# Designing a nanobody against a putative pterin-4-alpha-carbinolamine dehydratase

An exposed stretch of beta sheet poses an awkward chemical problem. Greasy and charged side chains lie close together, so a binder must cover the former without leaving the latter stripped of water and short of partners. The site on this target, a putative pterin-4-alpha-carbinolamine dehydratase, combined such strands with a neighbouring loop. All structures here were modelled, so every effect on binding is a prediction.

Target sequence: MSHKLTGSARETALAGLPGWTDVPGRNAMTKSFKFADFNAAFGFMTRVALAAEKANHHPEWFNVYNRVEVILSTHDSGGVTDKDIALAQFMESVSGG

Starting nanobody: QVQLVESGGGLVQPGGSLRLSCVASGFDSYSHVNNWFRQAPGKEREFVAGVITLIRKTYYADSVKGRFTVSRDDAKNTVYLQMNSLKPEDTGVYYCKRWNEDLQRFLWGQGTQVTVSS

A model of the two together, with the target as the first chain:
Amino acid sequence: MSHKLTGSARETALAGLPGWTDVPGRNAMTKSFKFADFNAAFGFMTRVALAAEKANHHPEWFNVYNRVEVILSTHDSGGVTDKDIALAQFMESVSGG
Amino acid sequence: QVQLVESGGGLVQPGGSLRLSCVASGFDSYSHVNNWFRQAPGKEREFVAGVITLIRKTYYADSVKGRFTVSRDDAKNTVYLQMNSLKPEDTGVYYCKRWNEDLQRFLWGQGTQVTVSS
């Protein structure tokens, strides 16, 4: 069971994820990714989708051409958990390539 | 020049309405996150309302839900905050905060004063 990150633990986790920011009115975190073209954006989404399904933890996201906007939160916990941090870290690991 | 300029503040009686504007210069028409914050004298800035652009989700602080509405006009590169049923506790300087895609960071405006008279 994932527990909601609060206080300094949450601040530390977000500091390690450049470009991610809180969604203060909705205990969540968000980032916009920009790619060279649609193929790169869709390839990113495909790689993330496989990891998300394996983890049984999925993003809210939206794609227009070369951009992917992502919101991460754990609905059952009412906020950001280590599952959200792990998925964000994976997104960062595959967004460069 | 890259900047955010808020306007529309003023003095209003309790129960009144104001519409704030935040005009962006030097920003791409796309902006991932657009937020409004406010700061009362002697207090820290607090979140008021925001919108995430592509997903088009809006979100509000509990203290303003049902009274405030955030919206955008992409053609004017402007974000609005409609404030209805204003209360003395809504008094403060209102700031817009917006992601700049070229700089890869948030920028703040200089603020606009809202005063709700008691």
């Amino acid at each position: 069971m994932s527990h909601k990150l609060t206080g300094s633990a949450r601040e530390t986790a977000l500091a390690g994820l450049p470009g991610w920011t809180d969604v203060p009115g909705r205990n969540a975190m968000t980032k916009s990714f920009k790619f060279a073209d649609f193929n790169a954006a869709f390839g990113f989404m495909t790689r993330v989708a496989l990891a998300a399904e394996k983890a049984n933890h999925h993003p809210e996201w939206f794609n227009v051409y070369n951009r992917v906007e992502v919101i991460l939160s754990t609905h059952d916990s009412g906020g950001v958990t280590d599952k959200d941090i792990a998925l964000a870290q994976f997104m960062e690991s595959v967004s460069g390539g | 020049q890259v900047q955010l300029v808020e306007s529309g503040g003023g003095l209003v009686q309790p129960g009144g309405s104001l519409r704030l504007s935040c005009v962006a210069s030097g920003f791409d028409s796309y902006s991932h996150v657009n937020n409004w914050f406010r700061q009362a004298p002697g207090k820290e800035r607090e979140f008021v309302a925001g919108v995430i652009t592509l997903i088009r989700k809006t979100y509000y602080a509990d203290s303003v839900k049902g009274r405030f509405t955030v919206s955008r006009d992409d053609a004017k590169n402007t974000v609005y905050l409609q404030m209805n049923s204003l209360k003395p506790e809504d008094t403060g300087v209102y700031y817009c905060k917006r992601w700049n895609e070229d700089l890869q960071r948030f920028l703040w405006g200089q603020g606009t004063q809202v005063t709700v008279s008691s």

Residues are numbered sequentially along each chain, not by an antibody scheme. Every mutation was in the binder, and each step started from the running best, which stayed in place unless a variant beat it.

## Step 1: H32->S and I52->T

With H32->S and I52->T, the complex was predicted to form less readily. H32, in CDR1, had hydrogen-bonded to target T30 and the backbone of target S32, while I52, in CDR2, had rested on target V23, T30 and I71. The variant could not be placed reliably. Smaller, polar replacements may have left this surface underfilled.

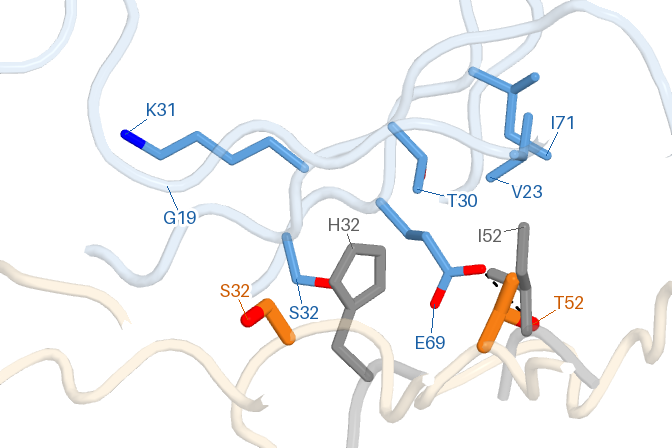
H32->S and I52->T near target V23, T30, S32 and I71, with old side chains gray, new ones orange and target residues blue. Throughout, dashed lines are the polar contacts of just the one model drawn; only those that persist from model to model count as bonds in the text.

## Step 2: Y30->S and Y59->S

Introduced into the running best, Y30->S and Y59->S produced a predicted loss in binding. Y30, in CDR1, had hydrogen-bonded to target S32 and E69, and Y59, in CDR2, had leaned on target V23 and R26. No dependable arrangement emerged. Serine keeps a hydroxyl but lacks tyrosine's reach and broad face.

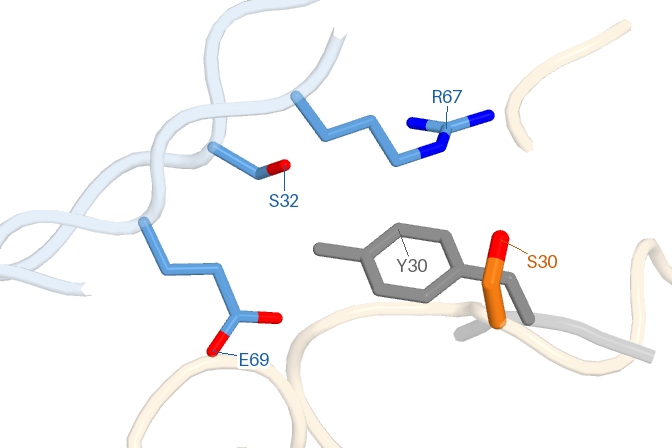
Y30->S near target S32, R67 and E69, overlaid on the earlier pose.

## Step 3: H32->F and I52->P

Incorporating H32->F and I52->P reduced computed affinity and left the binding mode uncertain. Phenylalanine cannot make histidine's side-chain hydrogen bonds, and proline constrains the backbone while covering less surface than isoleucine. Either could have been responsible.

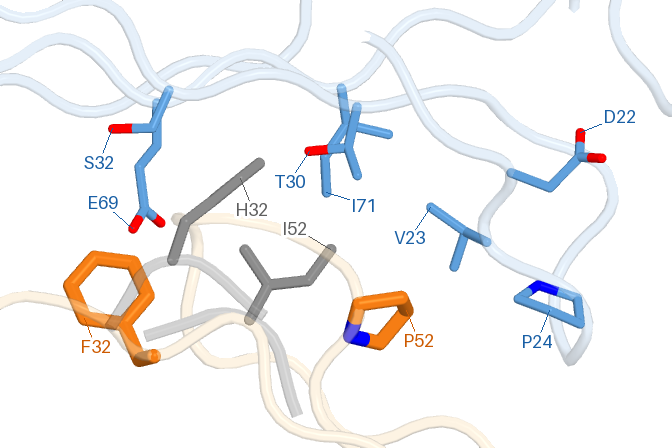
H32->F and I52->P near target V23, T30, S32 and I71, overlaid on the earlier pose.

## Step 4: L54->F and F106->I

When L54->F and F106->I were applied, predicted binding went down. L54, in CDR2, had nestled against target F62, V64 and E69, and F106, in CDR3, had touched target T21. Both positions stayed hydrophobic, which suggests that shape mattered, though the model offered no trustworthy geometry.

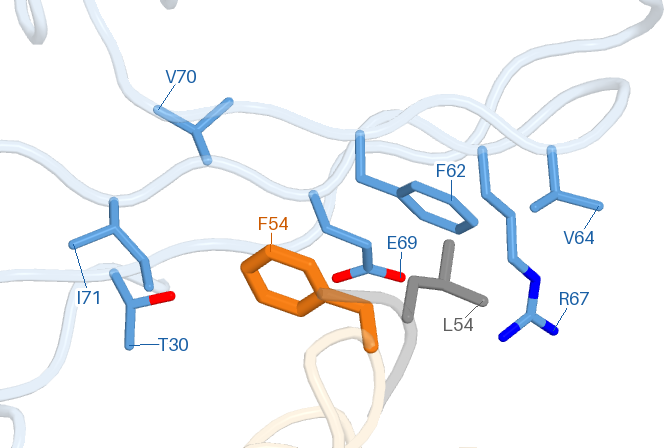
L54->F near target F62, V64 and E69.

## Step 5: Y30->Q and Y59->M

After Y30->Q and Y59->M, the complex was expected to form less readily. Both replacements reach further than serine, yet the binder again found no convincing position. Flexible chains may have been poor substitutes for rings lying against target R67 and R26.

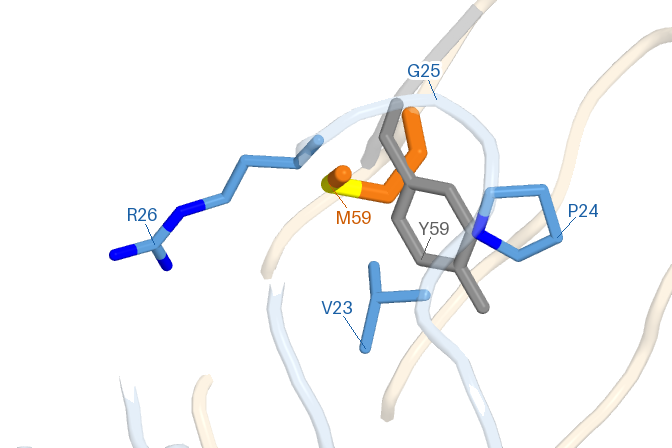
Y59->M near target V23 and R26, overlaid on the earlier pose.

## Step 6: L54->W and Y59->V

The pair L54->W and Y59->V produced a loss in modelled binding, with no reliable structure. Tryptophan may have crowded the space beside target F62, or valine may have fallen short of target V23 and R26.

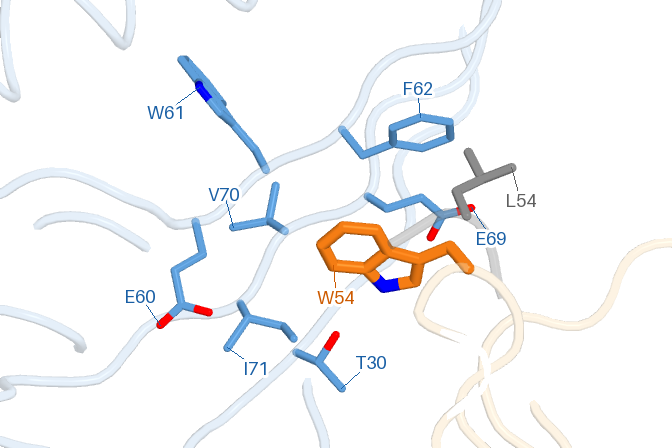
L54->W near target F62, E69 and I71.

## Step 7: I52->L

Incorporating I52->L alone reduced predicted affinity, and the binder's placement became doubtful. Leucine merely moves isoleucine's branch one carbon outward. In this background, the fit against target V23, T30 and I71 was apparently sensitive to even that.

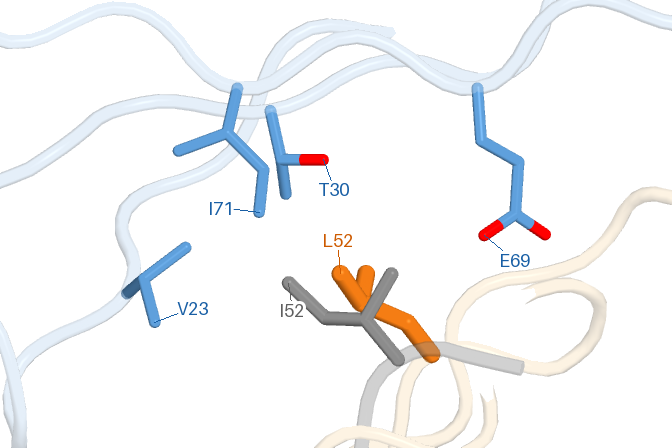
I52->L near target V23, T30 and I71.

## Step 8: N34->D and I55->M

With N34->D and I55->M applied, predicted binding went up sharply. I55, in CDR2, had touched target E69 and I71. Methionine kept those contacts and the backbone hydrogen bond to E69, and also reached target W61, F62 and V70. Its long, flexible chain plausibly settled further across the strands. Position 34, in CDR1, had no lasting contact before or after, but an indirect contribution could not be excluded. Both mutations were carried forward.

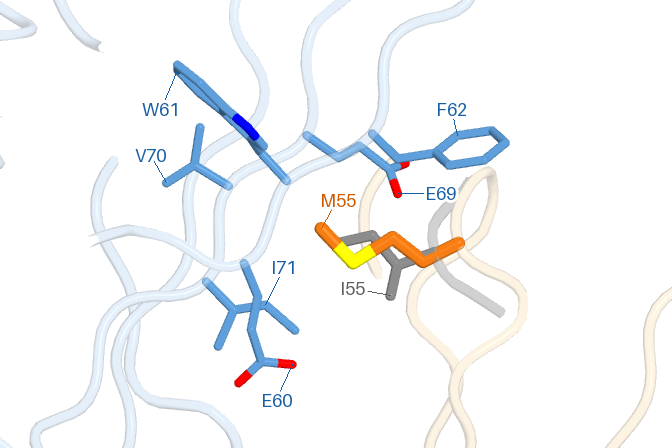
I55->M near target W61, F62, E69, V70 and I71.

## Step 9: I52->L and Q104->N

Following I52->L and Q104->N, the complex was predicted to form more readily. L52 retained only target I71, and N104, in CDR3, grazed target G19. Binder N35 gained contact with target P24, while Y30 lost its hydrogen bonds to target S32 and E69. These contacts did not explain the gain. Leucine had lost in step 7, so its effect may have depended on the surrounding sequence, or N104 may have compensated. Both mutations were kept.

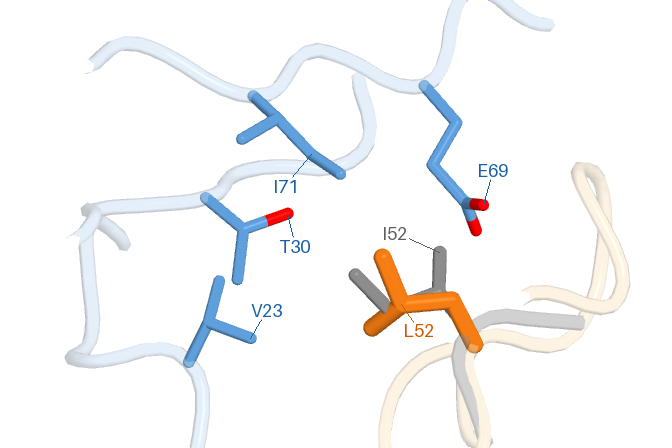
I52->L near target V23, T30, E69 and I71.

## Step 10: H32->L and Y59->H

Introduced into the running best, H32->L and Y59->H produced a large predicted loss in binding. H32 had been touching target K31 and S32, and Y59 target V23 and R26. The model could not settle on a complex. Leucine removed a polar ring from polar surroundings, and histidine offered the target loop a smaller face.

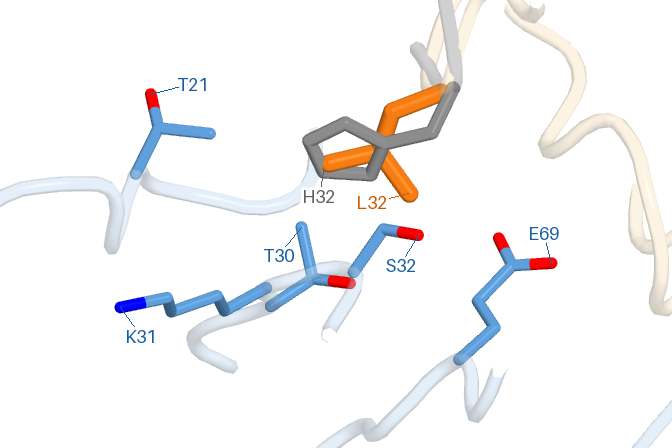
H32->L near target T30, K31 and S32.

## Step 11: Y30->H and L52->G

Incorporating Y30->H and L52->G greatly reduced computed affinity, leaving no credible binding mode. Y30 had lain against target R67, and L52 against target I71. Glycine removes the side chain and loosens the backbone, a plausible cost, although the smaller ring at 30 may also have hurt.

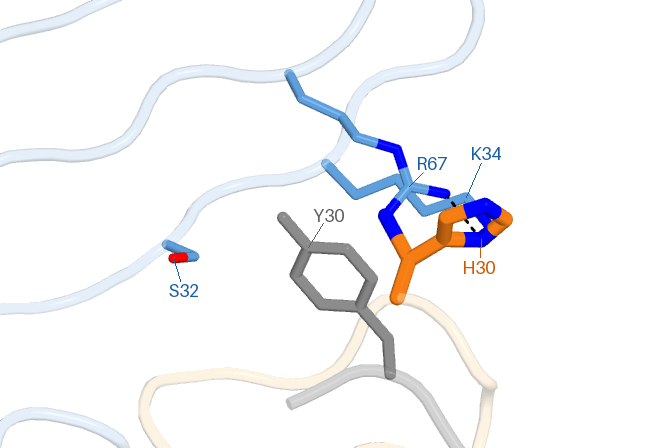
Y30->H near target S32, K34 and R67.

## Step 12: M55->E and N104->L

When M55->E and N104->L were applied, predicted binding fell steeply. E55 kept the backbone hydrogen bond and touched target F62, but lost target W61, V70 and I71. It also brought a negative charge close to target E69. Lost hydrophobic contact and repulsion probably outweighed L104's loss of a faint contact with target G19.

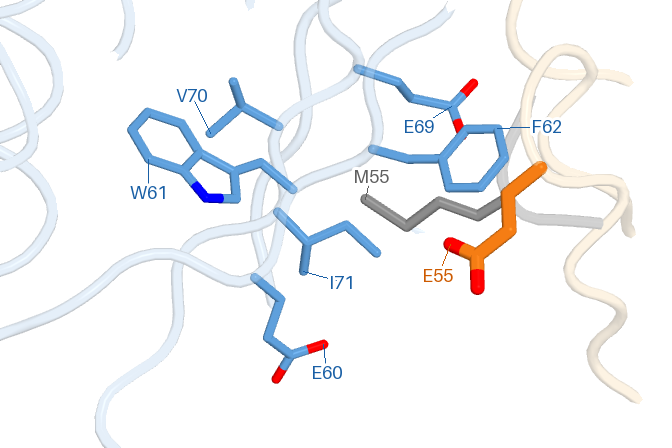
M55->E near target W61, F62, E69 and I71.

## Step 13: Y30->K and V33->E

With Y30->K and V33->E, the complex was expected to form far less readily. K30 still lay against target R67, though lysine is an unpromising neighbour for arginine. In CDR1, position 33 traded a nonpolar contact with target P24 for a hydrogen bond to target T21. H32 also gained hydrogen bonds to target T30 and E69, so extra polar contacts did not guarantee improvement.

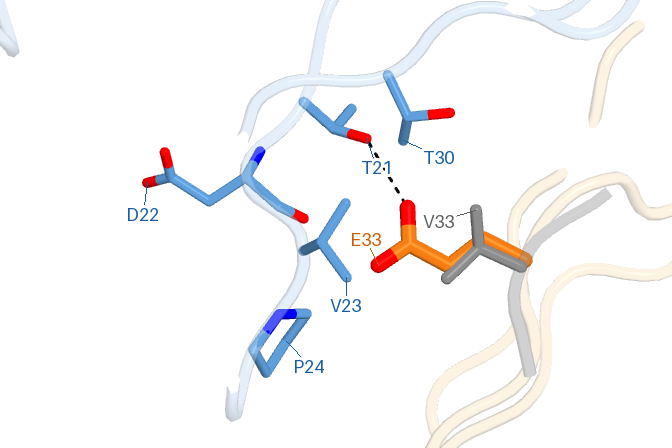
V33->E near target T21 and P24.

## Step 14: M55->Y and Y59->E

The pair M55->Y and Y59->E produced a large loss in modelled binding, and no dependable structure. A rigid ring may not have followed methionine's path across the strands. Glutamate might have paired with target R26, but would have covered target V23 poorly.

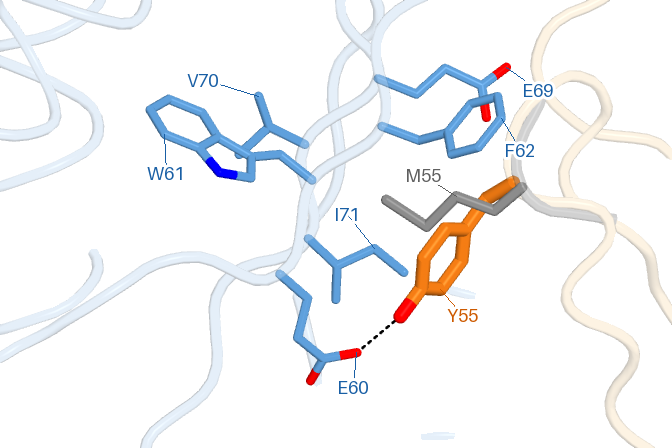
M55->Y near target W61, F62, E69 and I71.

## Step 15: L54->W and M55->F

Incorporating L54->W and M55->F sharply reduced predicted affinity. The old side chains had sat side by side against the target strands, each with a backbone hydrogen bond to target E69. Two bulky rings may have pushed that backbone away, though the pose was too uncertain to tell.

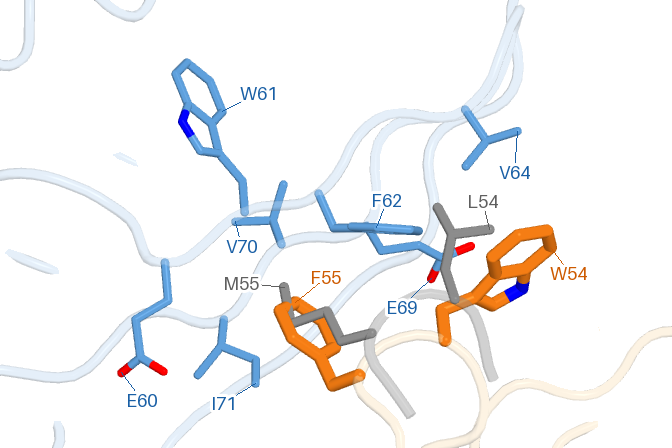
L54->W and M55->F near target F62, V64, E69 and I71.

## Step 16: L52->F and E101->S

When L52->F and E101->S were applied, computed binding dropped a long way. F52 spread beyond target I71 onto V23, T30 and E69. In CDR3, however, S101 lost glutamate's salt bridge to target R67. Binder D28 paired with that arginine instead, but apparently did not make up the difference.

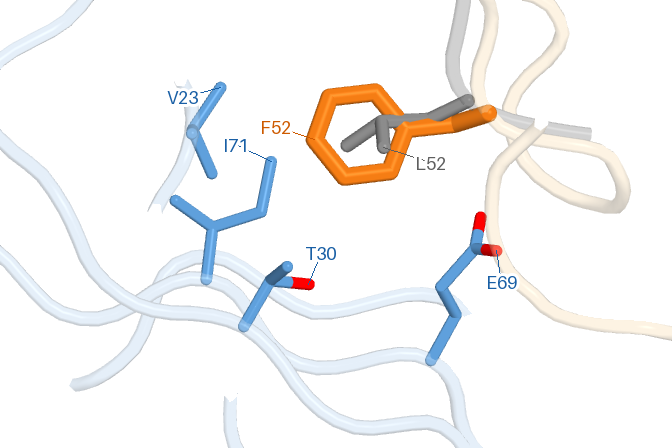
L52->F near target V23, T30, E69 and I71.

## Step 17: V33->G and L52->Y

After V33->G and L52->Y, the complex was predicted to form much less readily, with no clear orientation. Glycine removed the side chain that had met target P24, and tyrosine may have forced a hydroxyl into the largely nonpolar space near target I71.

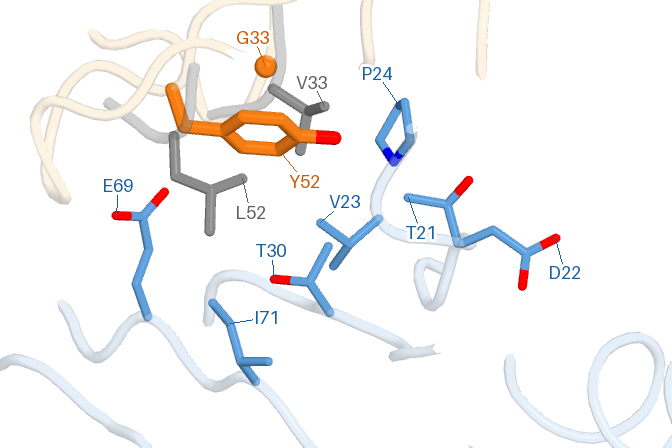
V33->G and L52->Y near target V23, P24, T30 and I71.

## Step 18: D28->T and L52->F

Introduced into the running best, D28->T and L52->F produced a predicted gain in binding. F52 again covered target V23, T30, E69 and I71, while position 28, in CDR1, made no persistent contact either way. Framework F37 reached target P24, and binder T53 gained a backbone hydrogen bond to target E69. The contrast with step 16 suggests that losing E101 had been costly, although T28 also distinguished the two variants. Both mutations were carried forward.

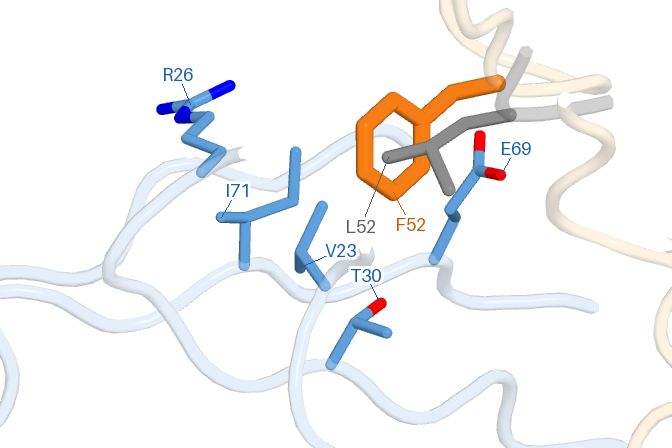
L52->F near target V23, T30, E69 and I71.

## Step 19: N35->S

Incorporating N35->S boosted predicted affinity. This CDR1 position touched target P24 before and after. H32 regained its hydrogen bond to target T30 and contact with target E69, while T53 lost its backbone bond. The smaller side chain may have let CDR1 settle more comfortably, and the mutation was kept.

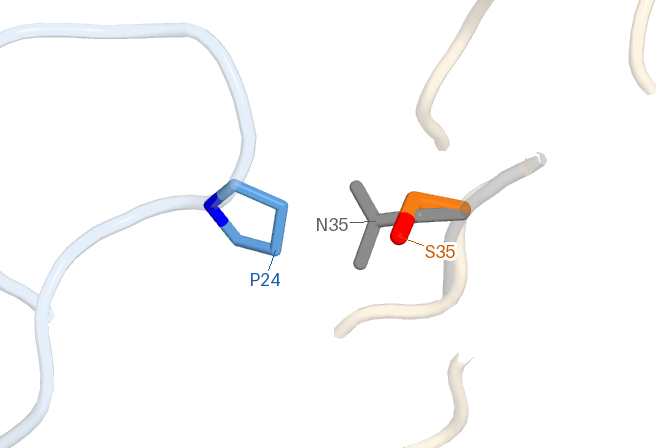
N35->S beside target P24.

## What the predictions favor

The best design overall carried D28->T, N34->D, N35->S, I52->F, I55->M and Q104->N. It was predicted to bind far better than the starting nanobody, with a confidently modelled interface.

Final nanobody: QVQLVESGGGLVQPGGSLRLSCVASGFTSYSHVDSWFRQAPGKEREFVAGVFTLMRKTYYADSVKGRFTVSRDDAKNTVYLQMNSLKPEDTGVYYCKRWNEDLNRFLWGQGTQVTVSS

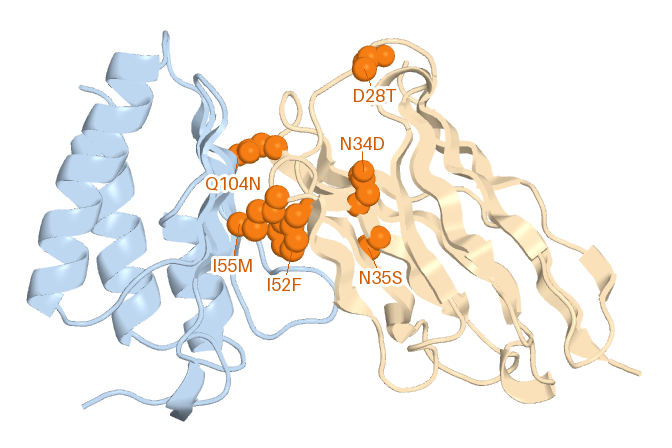
The final complex, with the target pale blue, the binder pale orange and side chains that differ from the start as orange spheres.

The predictions favored a hydrophobic CDR2 against the target strands: phenylalanine at 52 over target V23, T30 and I71, leucine at 54 beside target F62 and V64, and flexible methionine at 55 reaching target W61. The backbone at 54 and 55 hydrogen-bonded to target E69.

Around this core, binder K57 and E101 formed salt bridges with target E60 and R67, Y30 lay against target R67, and H32 hydrogen-bonded to target T30. Target P24 was surrounded by binder V33, a small serine at 35, and the rings of F37, F47, Y59 and F106.

Most mutations came in pairs, so individual blame remains uncertain. With that caution, the predictions favored avoiding aromatic rings at 54 and 55, negative charge at 55, glycine, proline or polar groups at 52, and replacement of Y30, H32, V33, Y59 or E101.